# Antibody substitutions at a PilT domain surface

A glutamate on a helix of the target, a bacterial PilT domain-containing protein, takes hydrogen bonds from the antibody's heavy chain while the light chain rests against it. The rest of the site combines helical surface with loops rich in charged residues. All structures and outcomes here are computed, not measured.

Target: MGRTEQPRLVHLDTHVVIWLYEGRDEQFSPAARAYIERGPCCISPMVRLELQYLYEVGRNDLDAETVLTALRQIMDLGIARADFDAVVQSALLLTWTRDAFDRLIAANAQHDGALLVTRDQRIREHFAGAVW

Starting antibody Fv: VH: EVQLQESGPSLVKPSQTLSLTCSVTGDSVTNLYWSWIRKFPGNKLEYMGYITTEGLPYYHPSLKSRISITRDTSKNQYYLQLNSVTTEDTATYYCASNGKGVWGAGTTVTVSS VL: DIVLTQSPATLSVTPGDSVSLSCRASQSVGRALHWYQQKSHESPRLLIKYASESMSGIPSRFSGSGSGTDFTLSINSVETEDFGMYFCQQKLLLPHTFGGGTKLEIK

Binder residues carry H: (heavy) or L: (light), while target residues, such as that glutamate, E22, have no prefix. Numbering is sequential along each chain. Each step modifies the working design, the best so far, and only substitutions from improving steps are carried forward.

## 1. H:Y33E, H:Y58Q, L:K49M and L:Y50K

H:Y33 hydrogen-bonds to E22, and H:Y58 grazes E22 and R24. L:K49 hydrogen-bonds to Y55, while L:Y50 lies against Y55 and D63 and bonds to the D63 backbone.

Together, the substitutions are predicted to destabilize the complex greatly. No reliable pose emerges, so new contacts are unknown. Lost hydrogen bonds and a new carboxylate near E22 are plausible causes.

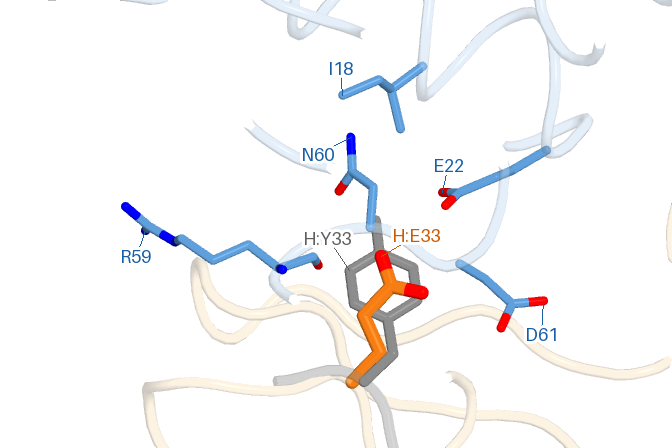
H:Y33E near E22, R59, N60 and D61, with the old side chain gray, the new one orange and target residues blue. Here and below, any dashes link polar atoms that lie close in one sampled model; the text counts only contacts that most of the models share.

## 2. H:L32Q and H:Y58E

H:L32, in CDR-H1, rests on G58, and H:Y58, in CDR-H2, brushes E22 and R24.

Predicted affinity is severely compromised, and the binder's placement is uncertain. Glutamine may suit the G58 contact poorly, or glutamate may repel E22; the effects cannot be separated.

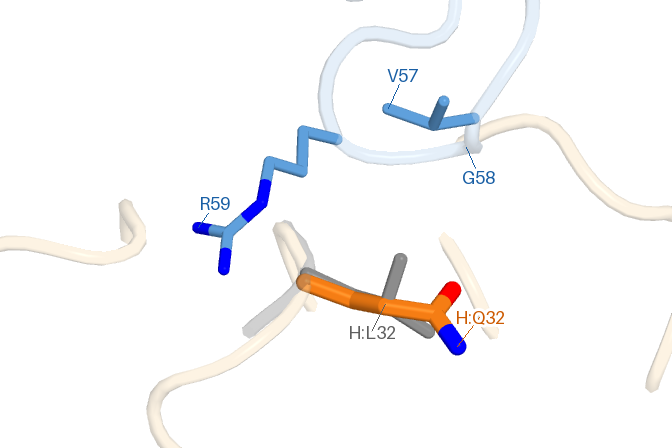
H:L32Q near V57, G58 and R59, overlaid on the earlier design's pose.

## 3. H:T30I, H:L56E, H:G99K and L:K49Y

H:T30 and H:G99 only skim R59 and D61, respectively. H:L56 sits against R24 and Q27, and the framework residue L:K49 hydrogen-bonds to Y55.

This variant is likely a far poorer binder than the working design. Without a dependable pose, no single change in size or charge can be blamed.

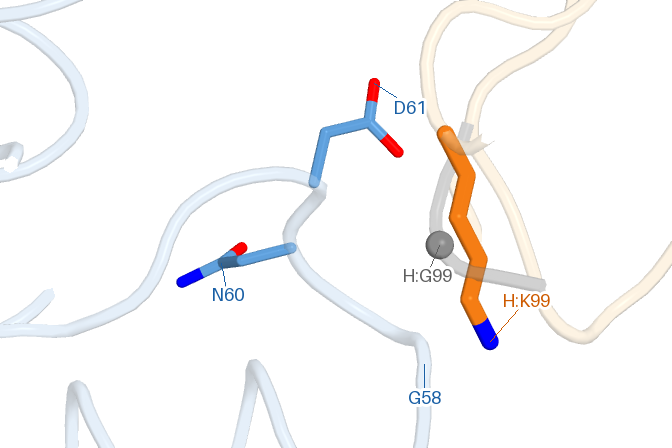
H:G99K with G58, N60 and D61.

## 4. H:E54D and L:L94R

H:E54, in CDR-H2, hydrogen-bonds to the target's H15. L:L94, in CDR-L3, covers Y21 and E22.

Binding is predicted to be much looser, and the modelled arrangement is unreliable. The shorter aspartate may fall short of H15, while arginine may fit badly where a compact hydrophobic side chain sits.

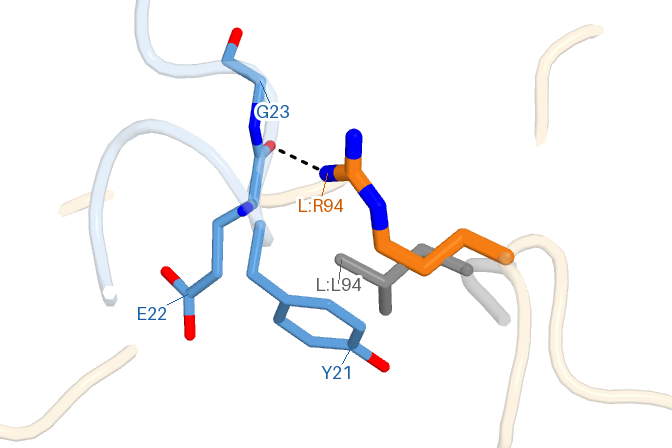
L:L94R beside Y21, E22 and G23.

## 5. H:Y50L

H:Y50, in CDR-H2, both leans on E22 and hydrogen-bonds to it.

Once leucine is introduced, the antibody is predicted to bind more weakly. H:L50 leaves E22 and only grazes R24. Elsewhere, H:N98 gains a hydrogen bond to D61, but L:Y50 loses its packing against Y55. Leucine, with neither ring nor hydroxyl, probably cannot engage E22 from here.

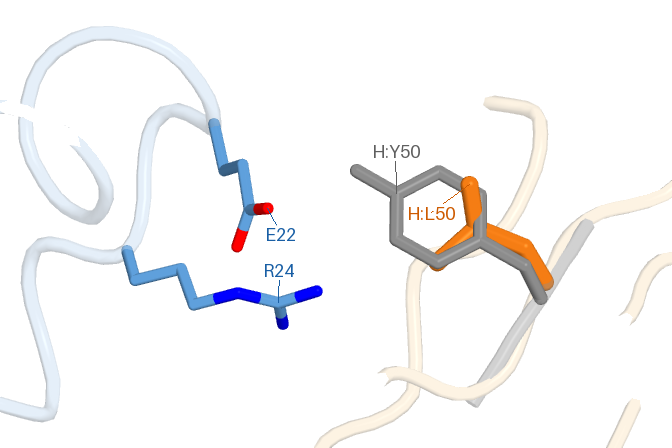
H:Y50L with E22 and R24.

## 6. H:Y50L, H:Y58N, L:L93G and L:L94F

H:Y50 holds E22, with H:Y58 lightly touching E22 and R24. In CDR-L3, L:L93 meets A70, and L:L94 meets Y21 and E22.

The variant's computed affinity falls sharply, leaving no trustworthy pose. The loss exceeds that from H:Y50L alone, suggesting that the other substitutions add harm.

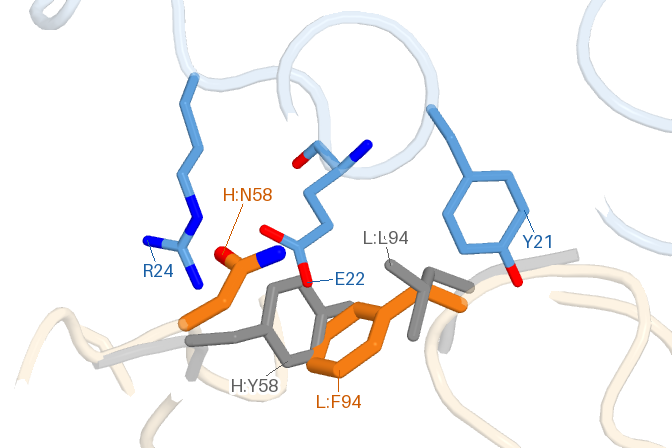
L:L94F and H:Y58N near Y21, E22 and R24, overlaid on the earlier design's pose.

## 7. H:N31Q, L:Y50F, L:L92Y and L:L93I

H:N31 hydrogen-bonds to R59, and L:Y50 engages Y55 and D63. L:L92 bonds to Y21 through its own backbone and lies along T69 and A70, while L:L93 also touches A70.

The set is predicted to destabilize the complex strongly, and its contacts cannot be read. Removing the L:Y50 hydroxyl may cost the bond to the D63 backbone, although that change is not isolated.

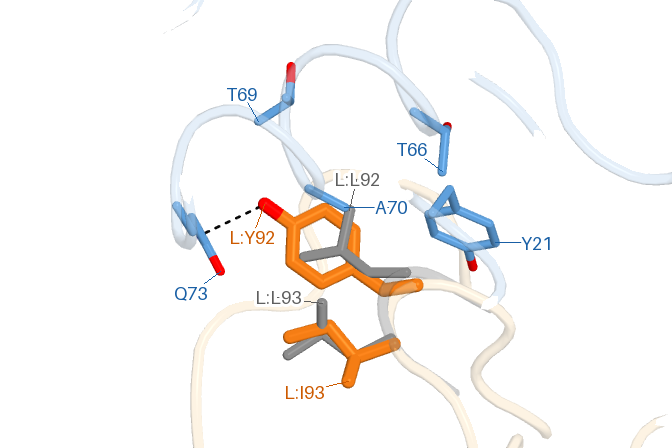
L:L92Y and L:L93I with Y21, T66, T69, A70 and Q73.

## 8. L:L94F

Only L:L94, the leucine against Y21 and E22, changes here.

Predicted affinity is badly compromised, with no settled pose. This substitution alone could therefore explain the large loss in step 6. Since the arginine variant also fares poorly, the position may lack room for anything larger than leucine.

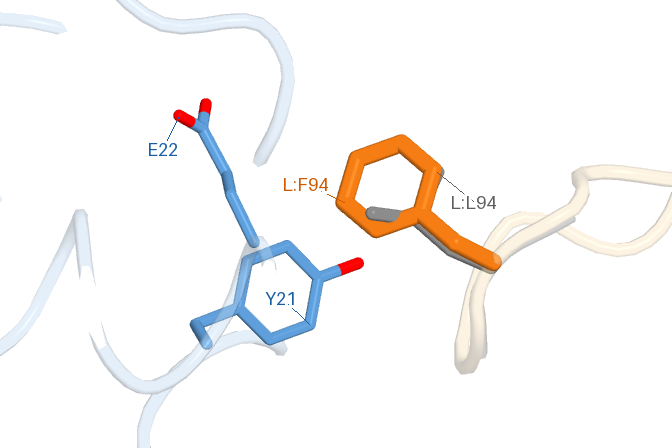
L:L94F beside Y21 and E22.

## 9. H:T53V

H:T53, in CDR-H2, makes only marginal contact with R59.

The valine variant is predicted to be a better binder and becomes the working design. H:V53 now nestles against R59. Elsewhere, H:N98 gains a hydrogen bond to D61, and H:N31 loses its bond to R59. Exchanging a hydroxyl for a methyl keeps the branched shape and probably suits the nonpolar stretch of the arginine side chain.

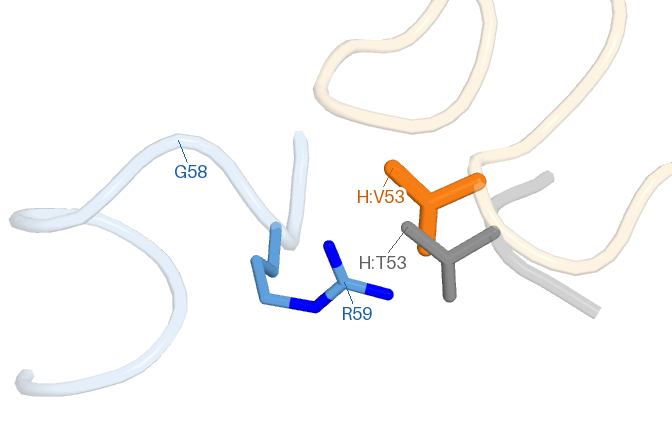
H:T53V with G58 and R59.

## 10. L:L93F

L:L93 rests on A70, in a target helix.

Binding is expected to be looser than in the working design. L:F93 keeps the A70 contact and also reaches Q73, so the contacts do not explain the loss. Touching more of the target is no guarantee of improvement.

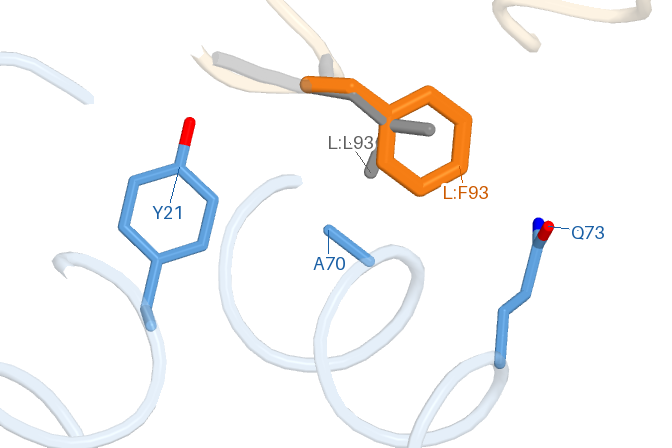
L:L93F with Y21, A70 and Q73.

## 11. H:Y33E and L:K49Y

In the working design, H:Y33 hydrogen-bonds to E22 and N60 and lies against N60 and D61. L:K49 bonds to Y55.

With both substitutions, the antibody becomes a much weaker binder in the prediction and cannot be placed reliably. As in step 1, glutamate near E22 and D61 is probably repelled, but both steps also replace L:K49, which may share the blame.

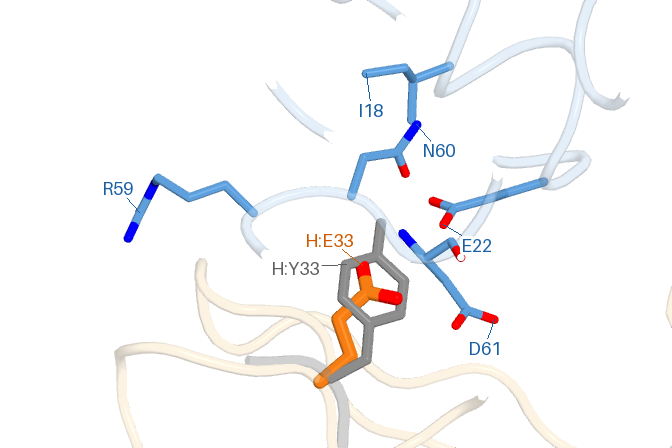
H:Y33E near E22, R59, N60 and D61, overlaid on the earlier design's pose.

## 12. H:G99D and L:L93P

H:G99, in CDR-H3, just reaches D61, and L:L93 sits on A70.

The variant's predicted affinity drops steeply, and its pose is unresolved. Aspartate may repel D61, proline may distort the CDR-L3 backbone, or both may contribute.

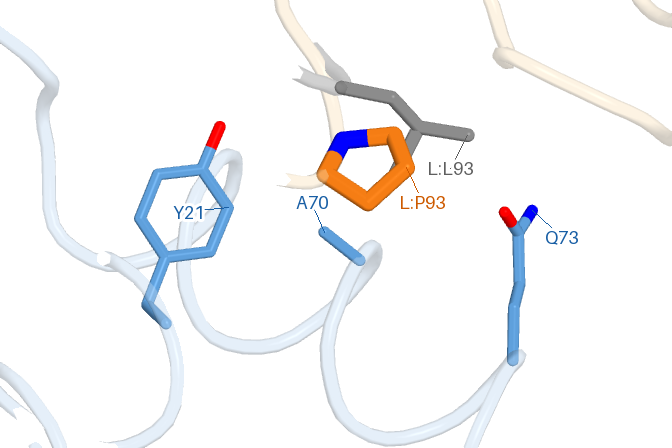
L:L93P with Y21, A70 and Q73.

## 13. H:L32M and L:L92F

H:L32 rests on G58. L:L92 lies along T66, T69 and A70, with its backbone bonded to Y21.

The pair is predicted to stabilize the complex, and both join the working design. L:F92 retains Y21, T69 and A70 and trades T66 for Q73, while H:M32 only brushes G58. An aromatic ring lying along the helix is a plausible source of the gain, though neither substitution is tested alone.

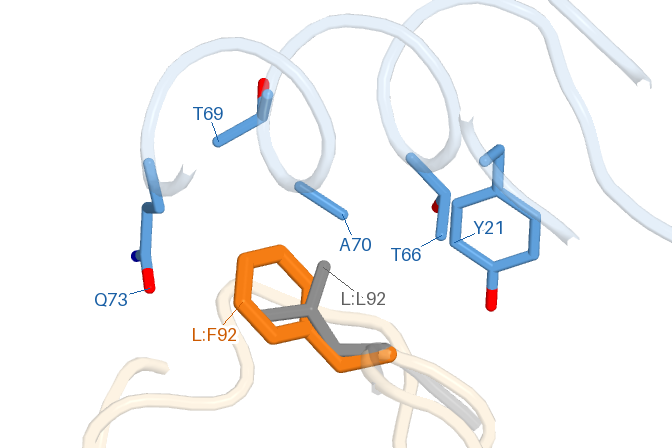
L:L92F with Y21, T66, T69, A70 and Q73.

## 14. H:W34L, H:Y50F, H:T52N and H:G99K

H:W34 has no persistent target contact, and H:Y50 hydrogen-bonds to E22. H:T52 skims E22 and R24, as H:G99 does D61.

Predicted affinity improves, and all four substitutions are kept. H:F50 lies against E22 while H:N52 supplies a hydrogen bond to it. H:K99 meets G58, and H:L34 still makes no lasting contact. Elsewhere, H:N31 and the H:T30 backbone gain bonds to R59, H:Y33 gains packing against E22, and H:N98 loses its hold on D61.

Phenylalanine and asparagine may divide the old tyrosine's work, whereas leucine in step 5 preserves neither ring nor bond. H:G99K also appears in the unsuccessful step 3, so its own contribution remains unknown.

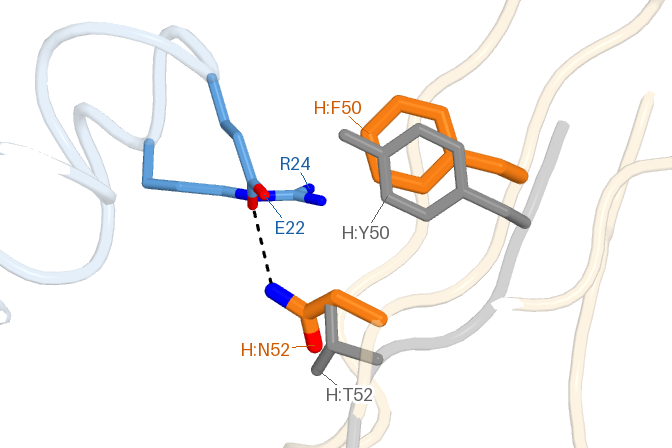
H:Y50F and H:T52N with E22 and R24.

## The resulting design

The best design comes from step 14 and carries H:L32M, H:W34L, H:Y50F, H:T52N, H:T53V, H:G99K and L:L92F. It is predicted to bind far better than the starting antibody, with a confidently modelled interface.

Final sequence: VH: EVQLQESGPSLVKPSQTLSLTCSVTGDSVTNMYLSWIRKFPGNKLEYMGFINVEGLPYYHPSLKSRISITRDTSKNQYYLQLNSVTTEDTATYYCASNKKGVWGAGTTVTVSS VL: DIVLTQSPATLSVTPGDSVSLSCRASQSVGRALHWYQQKSHESPRLLIKYASESMSGIPSRFSGSGSGTDFTLSINSVETEDFGMYFCQQKFLLPHTFGGGTKLEIK

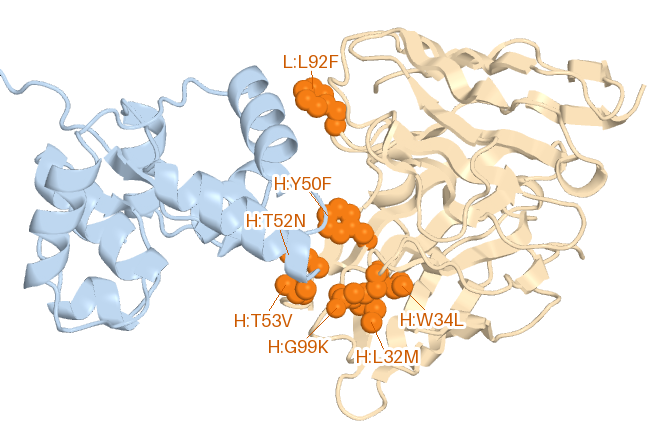
The whole final complex, with the target pale blue, the binder pale orange and side chains that differ from the start as orange spheres.

## What this target wants

Around E22, the predictions favor aromatic rings and neutral hydrogen-bond donors, supplied by H:Y33, H:F50 and H:N52. At R59 they favor a small branched hydrophobic residue, H:V53, the only gain isolated in a single substitution. Along Y21 and the T69 to Q73 helix, the preferred combination is L:F92 with leucines at L:93 and L:94.

The modelled interface also keeps H:L56 against R24 and Q27, H:E54 bonded to W19, and L:K49 and L:Y50 at Y55. The L:K91 salt bridge to D61 and the L:H96 hydrogen bond to Y21 persist too, although no substitution tests them.

The clearest things to avoid are leucine at H:50 and phenylalanine at L:93 or, especially, L:94. Every variant adding an acidic residue at H:33, H:56, H:58 or H:99 is also predicted to bind far worse. Those always come with other substitutions, so the evidence is indirect, but the predictions favor keeping new negative charge away from E22 and D61.